Our target is a lipoprotein from Pseudonocardiaceae, possibly just one domain of it: MAATVALVLAGAPAATAAPESVTKELHIEYGASVFHGTVTFSNRTVTIDGTLHAVGCRFIWGDSYAKSNYLGSGSSKQHCNKNHPIHVPVPADVAGGATLLKVFLDAPGAGQGHTEKWVYRDF

Our starting binder is a nanobody: QVQLVESGGGLVQAGGSLRLSCAVSGRTFIIRATGWFRQAPGKEREFVATIRKKDGSTLYADSVKGRFTISRDTAKNMVFLQMNSLKIEDTALYYCAVNLTWDTAGLQEPEDYNYWGQGTQVTVSS

Co-folded model of the target and the binder:
């Protein structure tokens, strides 16, 4: 019996499209300063988007990693005593992009501190 | 994350020279540019010069072009400001600062810089 169906290899499902990005919520406080927003893991970039409520002079910045390997950094400008929209691209120029972004709500002066949060793509 | 310490300030007569140093420590690999600013009493902090890490390119305020030179020693994480032909109006507290922004258009405004040193005083007498 010559079955010809070649087949549809129809049993092979079409590959479902992988998500093009993964977005995570982010909330950081440092004293009275607050950042609310998101972190979006894309193929070669991680992006911080949101609003910074700055009391004093503050900036938001981050470091991207693939597992333990540092990939790059990006930062906002300083904002002082205001609410300001934030859009910070952080490079992650490797296949598959970053799996971790370390985000800092930081201050410019010597001896001032910061708050650090770790955002994982897959957790 | 990054600490900056300026040195080399002092009292100098007009027409003299000084060399300022900025020692940079901590996570220095995240720095994209290092600049110098100055602030005279009663005035706003003003841009002096900057040097970009990637290609060593420089930018100067018009008031110091031809008299000041910014340079670096990347092996020692040092940035320098050579100040020649000093004038009384160069009297100020001089700060170094670093930029971390991946997209670094500008670099002439204080808000473009993330971490700052405490400053070193330069006083030019007649």
């Amino acid at each position: 019996m010559a079955a010809t169906v070649a087949l549809v290899l129809a049993g092979a499902p079409a590959a479902t499209a992988a998500p093009e990005s993964v977005t995570k919520e982010l909330h950081i406080e440092y004293g009275a300063s607050v950042f609310h927003g998101t972190v979006t893991f894309s193929n070669r970039t991680v992006t911080i988007d949101g609003t910074l409520h700055a009391v004093g002079c503050r900036f938001i910045w981050g470091d991207s990693y693939a597992k333990s390997n540092y990939l790059g950094s990006g930062s906002s400008k300083q904002h002082c005593n205001k609410n300001h929209p934030i859009h910070v691209p952080v490079p992650a120029d490797v296949a598959g992009g970053a799996t971790l972004l370390k985000v800092f709500l930081d201050a410019p002066g010597a001896g001032q501190g910061h708050t650090e949060k770790w955002v994982y793509r897959d957790f | 994350q990054v600490q900056l310490v300026e040195s080399g300030g002092g009292l100098v007569q007009a027409g003299g020279s000084l060399r300022l140093s900025c020692a940079v420590s901590g996570r220095t690999f995240i720095i994209r540019a290092t600049g110098w600013f100055r602030q005279a009493p009663g005035k706003e902090r003003e841009f002096v010069a900057t040097i970009r890490k990637k290609d060593g390119s420089t930018l100067y305020a018009d008031s110091v072009k031809g008299r000041f030179t910014i340079s670096r020693d990347t092996a020692k994480n040092m940035v320098f400001l050579q100040m020649n032909s000093l004038k009384i109006e160069d009297t100020a507290l001089y700060y170094c600062a670093v930029n971390l922004t991946w997209d670094t258009a500008g670099l002439q405004e204080p808000e473009d810089y993330n971490y700052w040193g405490q400053g070193t005083q330069v006083t030019v007498s007649s």

The site is largely a surface of strands, where the target presents aromatic F59, W61, Y70 and F104, prolines P89 and P91, and acidic D63 and D106. Beside them runs a polar stretch from S73 to Q78. The nanobody engages it mostly through CDR3 and CDR1, and we number its residues sequentially, without an antibody scheme.

Every structure and every effect on binding here is computed rather than measured. Each trial mutates the best design so far, our working design, and is compared with it.

## Trial 1: L100R

We begin in CDR3 with L100R, replacing a leucine that packs on the target's W61. The model says this greatly weakens the interface. It finds no reliable bound arrangement, perhaps because a long, charged side chain is hard to accommodate beside that aromatic ring. We keep leucine.

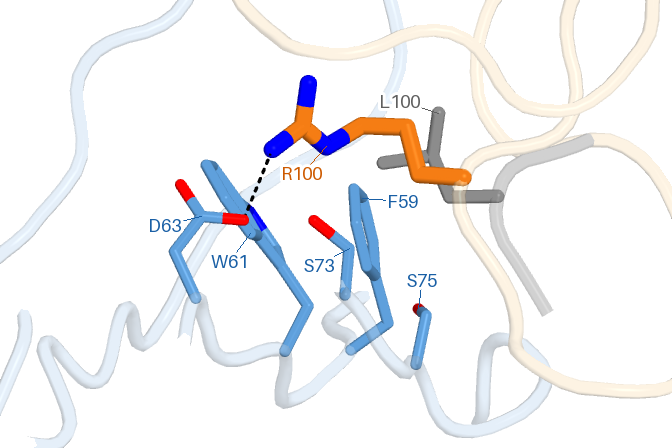
L100R near the target's F59, W61 and D63, with the old side chain gray, the new one orange and target residues blue. Each close-up shows one of several predicted models, with close polar atoms joined by dashes; the text follows the consensus of the predictions, so the two can differ.

## Trial 2: W102F

W102F changes a CDR3 tryptophan that rests on the target's P89 and P91. Modeling suggests that the binder gains affinity. The phenylalanine stays against P91. Aromatic faces pack well on prolines, and the smaller ring may settle more easily. W102F enters the working design.

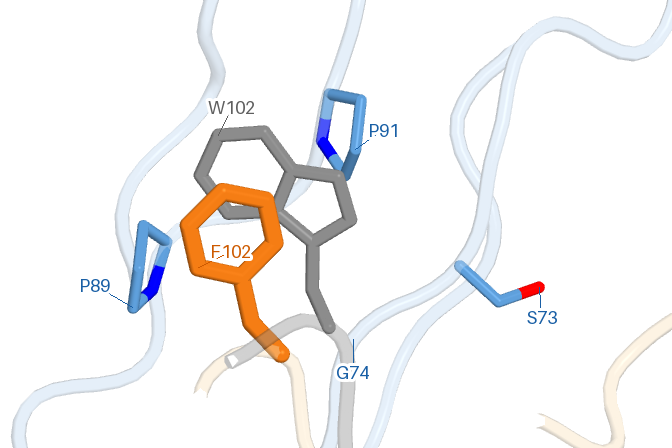
W102F with the target's S73, G74, P89 and P91.

## Trial 3: L100I+Y115R

Next comes L100I+Y115R. The leucine touches the target's W61, while the tyrosine packs on F59 and D106 and hydrogen-bonds to W61 and D106. Together, the mutations appear to disfavor binding strongly, and no convincing complex emerges. Arginine might pair with an aspartate, but it gives up the tyrosine's ring. Either mutation could be responsible, and we keep neither.

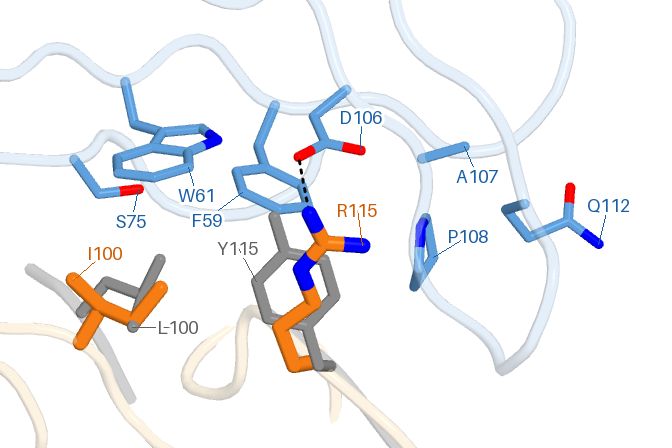
L100I+Y115R near the target's F59, W61 and D106.

## Trial 4: N114H

N114H replaces a CDR3 asparagine that packs on the target's F59 and hydrogen-bonds to S75 and the backbone of S76. If we make it, binding is likely to be much poorer. The model cannot place the binder with confidence. A rigid ring may fit badly where the small amide sits, so asparagine stays.

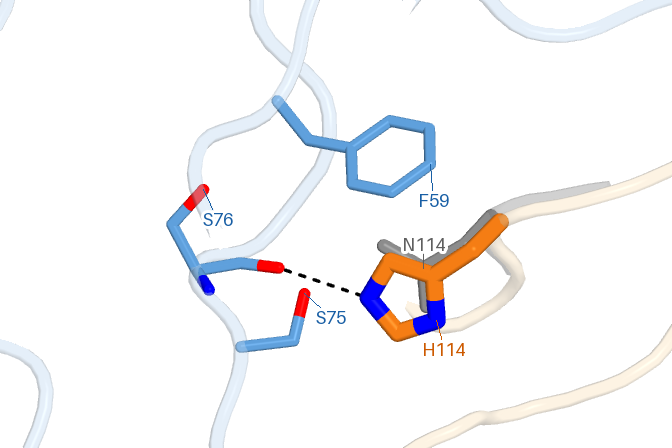
N114H beside the target's F59, S75 and S76.

## Trial 5: F102N+N114Q

With F102N+N114Q we change the ring on the target's P91 and the amide beside F59, S75 and S76. The model says the interface holds up about equally well. N102 hydrogen-bonds to the backbone of P89, while Q114 packs on F59 and S75 and keeps the bond to S76. A longer amide seems tolerable, though opposing effects could be cancelling. The working design is unchanged.

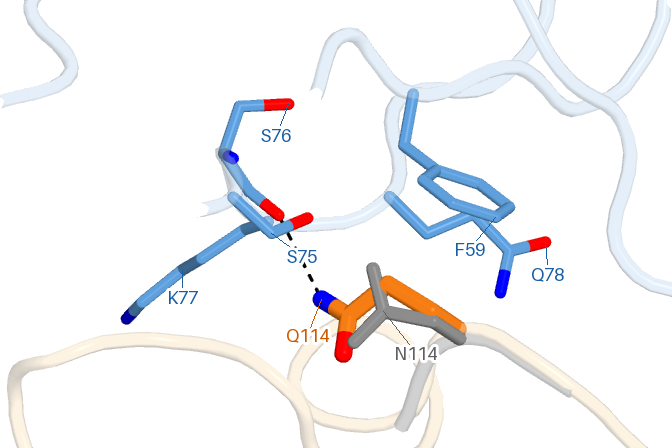
N114Q with the target's F59 and S75 through Q78.

## Trial 6: F29L

Over in CDR1, F29L replaces a ring that packs on the target's Y70. Modeling suggests that affinity rises. L29 makes no lasting contact with the target, while the binder's Y115 picks up the target's P108. The binder may be seating itself a little differently, but the contacts do not really explain the gain. We carry F29L forward.

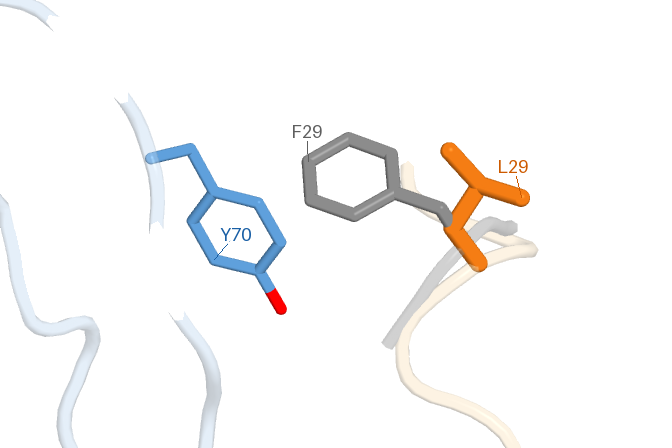
F29L and the target's Y70.

## Trial 7: N114H

We try N114H on the updated design, where the asparagine still touches the target's F59, S75 and S76. Taken on its own, it appears to disfavor binding heavily. Again there is no dependable complex, so the change in CDR1 does not seem to make histidine acceptable. We discard it.

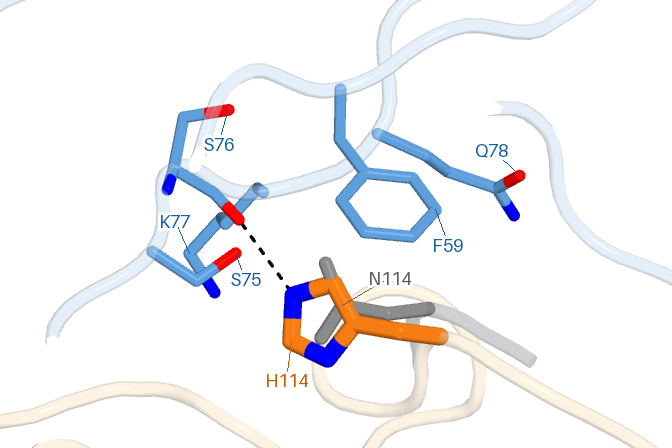
N114H against the target's F59 and S75 through Q78.

## Trial 8: I30A+N114H

I30A+N114H trims a CDR1 isoleucine lying on the target's W61 and S73, and swaps the amide at S75 and S76. With both made, binding is likely to be far poorer. No trustworthy structure results. The histidine could account for that alone, so we learn little about alanine and drop the pair.

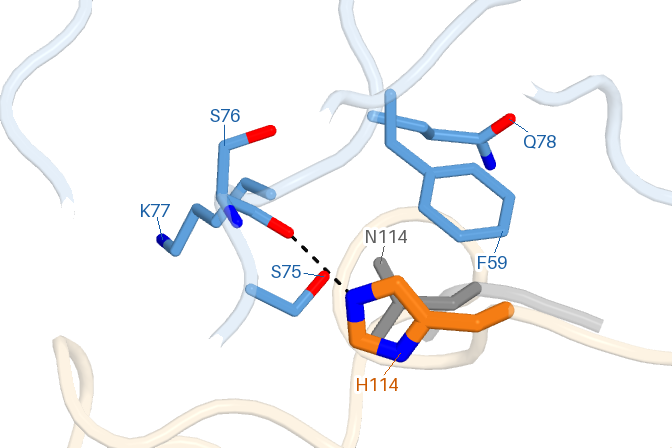
N114H near the target's F59, S75 and S76.

## Trial 9: Q108E+N114H

Q108E+N114H changes a CDR3 glutamine with no persistent target contact, along with the asparagine bonded to the target's S75 and S76. The model says this weakens the interface.

This time we have a complex to inspect. E108 makes no regular contact, and H114 keeps the asparagine's hydrogen bonds. However, the binder's I30 and R32 let go of the target's S73, and its T101 leaves S75. Accommodating the ring may displace these neighbors. The contacts do not tell us why the loss is milder than with histidine alone. Neither mutation is kept.

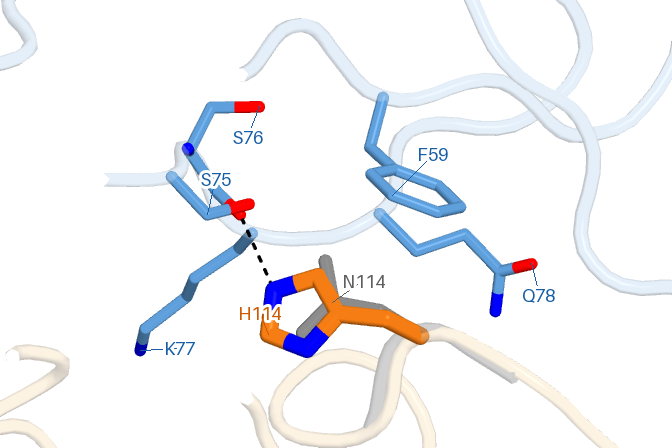
N114H alongside the target's F59 and S75 through Q78.

## Trial 10: T101I+N114H

In T101I+N114H, the CDR3 threonine being replaced packs along the target's S75, S76 and K77, and the asparagine bonds to the same stretch. Modeling suggests a large loss of affinity. No credible binding mode appears, and since histidine does that by itself, we cannot judge the isoleucine. We set both aside.

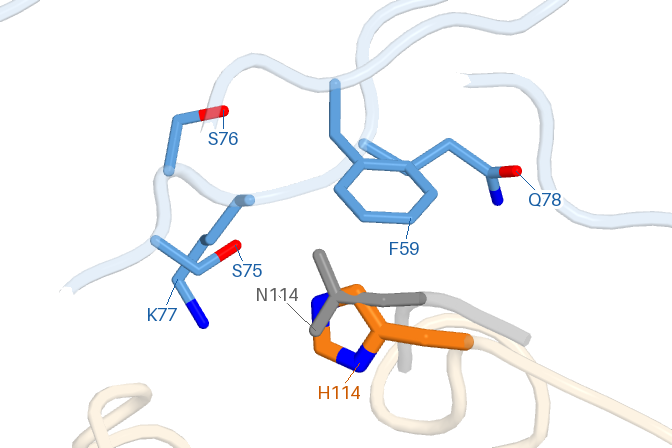
N114H with the target's F59, S75, S76 and K77.

## Trial 11: I30A

Now we take I30A alone, removing most of the side chain that covers the target's W61 and S73. It appears to disfavor binding strongly. Alanine only grazes Y70 and S73, and CDR3 contacts shift, with the binder's Y115 losing the target's P108. A methyl group is probably too short to reach W61. Isoleucine stays.

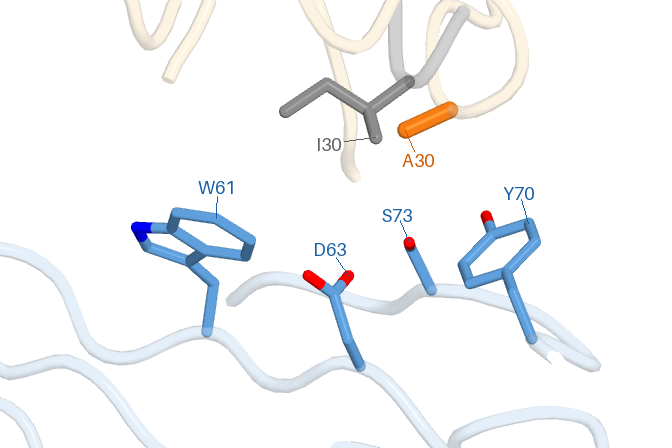
I30A among the target's W61, D63, Y70 and S73.

## Trial 12: R32K+N114H

R32K+N114H alters a CDR1 arginine that hydrogen-bonds to the backbone of the target's S73, plus the asparagine at S75 and S76. If both are made, binding is likely to be much poorer. The binder's placement is uncertain, and histidine may well mask whatever lysine does. We keep neither.

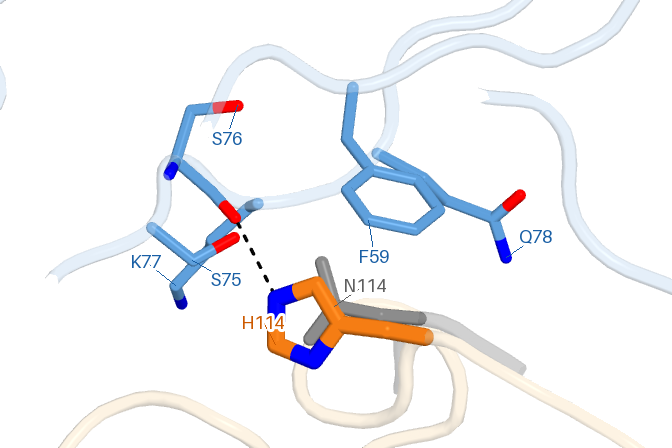
N114H next to the target's F59 and S75 through Q78.

## Trial 13: Y115T

Y115T replaces the tyrosine that packs on the target's F59, D106 and P108 and hydrogen-bonds to W61 and D106. The model says this severely weakens the interface, and offers no reliable complex. Threonine has a hydroxyl too, but presumably lacks the reach and the broad ring to serve those partners. Tyrosine stays.

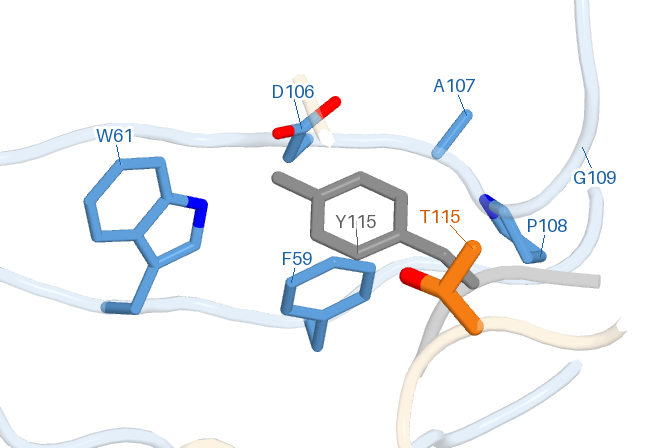
Y115T with the target's F59, W61, D106 and P108.

## Trial 14: R32K+T101I

R32K+T101I changes the arginine bonded to the backbone of the target's S73 and the threonine lying along S75, S76 and K77. Modeling suggests that the binder gains a great deal of affinity.

K32 hydrogen-bonds to S73, and I101 packs on the same residues as the threonine did. Isoleucine keeps the branched shape while adding nonpolar surface, which may suit the hydrocarbon stem of K77. We cannot divide the credit, and both enter the working design. Notice that each appeared earlier beside N114H, where any benefit was hidden.

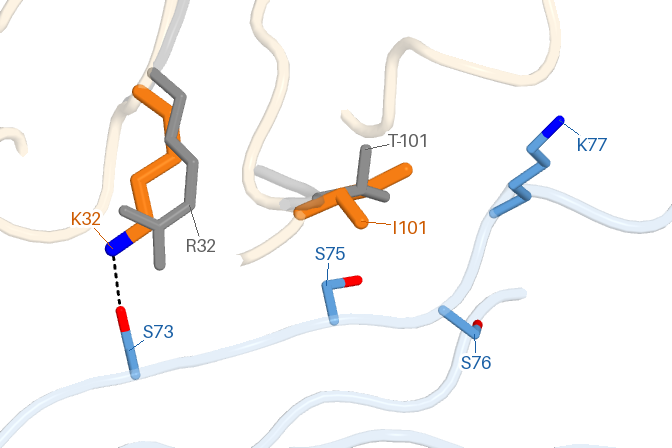
R32K+T101I with the target's S73, S75, S76 and K77.

## Trial 15: I30W

I30W puts a large ring where isoleucine packs on the target's W61 and S73. Taken on its own, it appears to disfavor binding sharply. Tryptophan packs on and hydrogen-bonds to Y70 and S73, but misses W61. The binder's K32 and Y113 also lose their bonds to the target's S73 and Q78. Both alanine and tryptophan give up W61, which suggests that a medium-sized side chain fits best. We retain isoleucine.

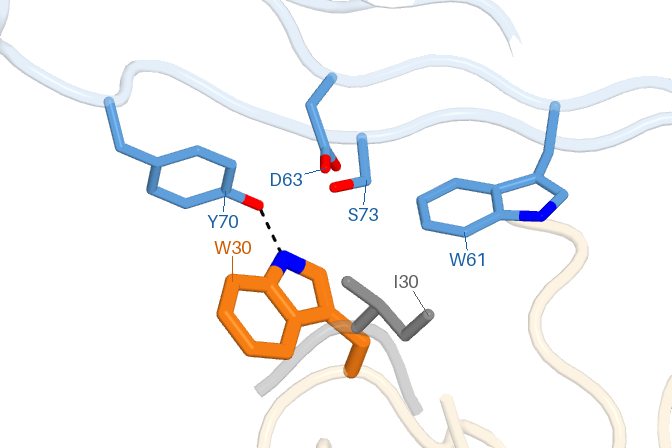
I30W among the target's W61, D63, Y70 and S73.

## Trial 16: I101V

I101V removes one carbon from the side chain lying along the target's S75, S76 and K77. If we make it, binding is likely to be poorer. Valine holds only K77, and the binder's K32 loses its bond to S73. Isoleucine's extra reach seems to matter, so it stays.

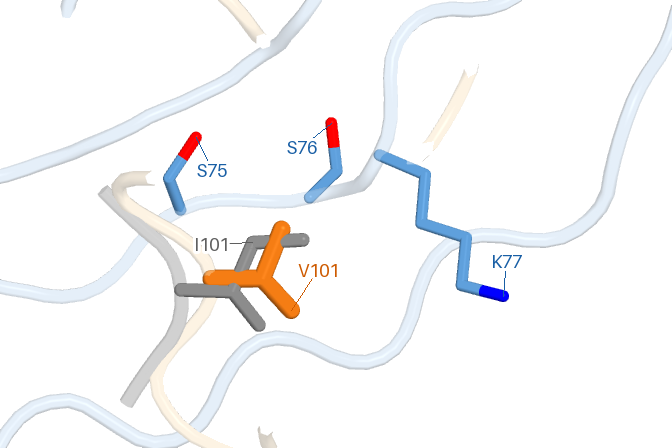
I101V beside the target's S75, S76 and K77.

## Trial 17: N114Y

N114Y replaces the amide that touches the target's F59, S75 and S76. The model says this greatly weakens the interface. Tyrosine keeps F59 and S76 and adds Q78 and G109, but loses S75. Meanwhile the binder's K32 releases S73, and its F102 comes off P89 and P91. As with histidine, a ring here seems to unseat other contacts. We keep asparagine.

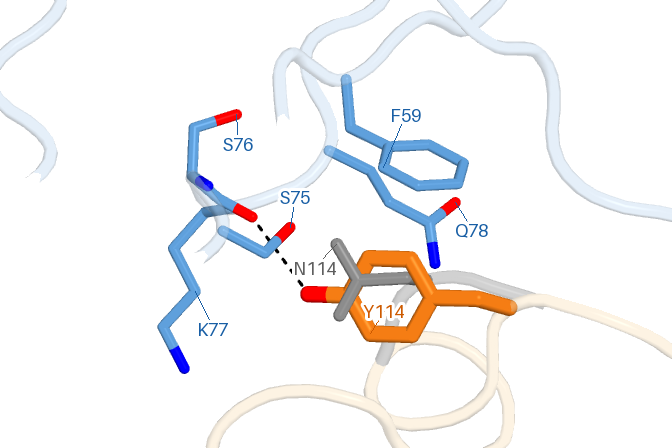
N114Y with the target's F59 and S75 through Q78.

## Trial 18: L100R

We return to L100R, with the leucine now only brushing the target's F59, G74 and S75. Modeling suggests that the binder loses much of its affinity. No well-defined complex emerges. Even a lightly touching position may have no room for a long, charged side chain, and leucine stays.

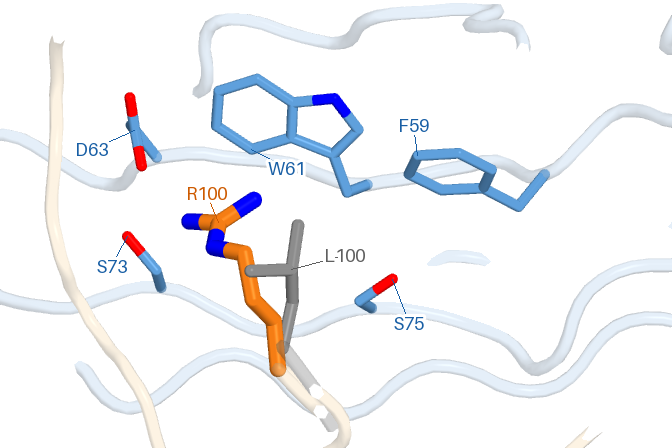
L100R near the target's F59, W61, S73 and S75.

## What this target wants

Our best design carries F29L+R32K+T101I+W102F and is predicted to bind far better than the starting nanobody: QVQLVESGGGLVQAGGSLRLSCAVSGRTLIIKATGWFRQAPGKEREFVATIRKKDGSTLYADSVKGRFTISRDTAKNMVFLQMNSLKIEDTALYYCAVNLIFDTAGLQEPEDYNYWGQGTQVTVSS

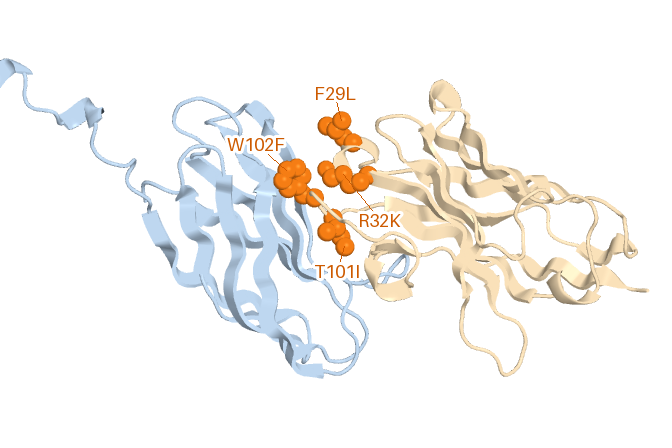
The final complex, with the target pale blue, the binder pale orange and side chains that differ from the start as orange spheres.

The predictions favor an interface built around CDR3. They want tyrosine at binder position 115, combining ring packing with hydrogen bonds to the target's W61 and D106. At 114 they favor an amide beside S75 and S76: asparagine, or possibly glutamine. Isoleucine at 101 covers S75 through K77, and phenylalanine is preferred over tryptophan at 102, against P89 and P91.

In CDR1, they favor isoleucine at 30 to reach the target's W61, leucine over phenylalanine at 29, and lysine at 32 when paired with I101. Salt bridges from the binder's R27 and D112 to the target's D63 and K77 persist, as do backbone bonds to Q78 and P108, though no trial tests them directly.

The models advise against rings at 114, arginine at 100, much smaller or larger side chains at 30, shortening I101, and giving up Y115. Above all, they favor side chains that fit without disturbing their neighbors, since new contacts at one position can come at the cost of others.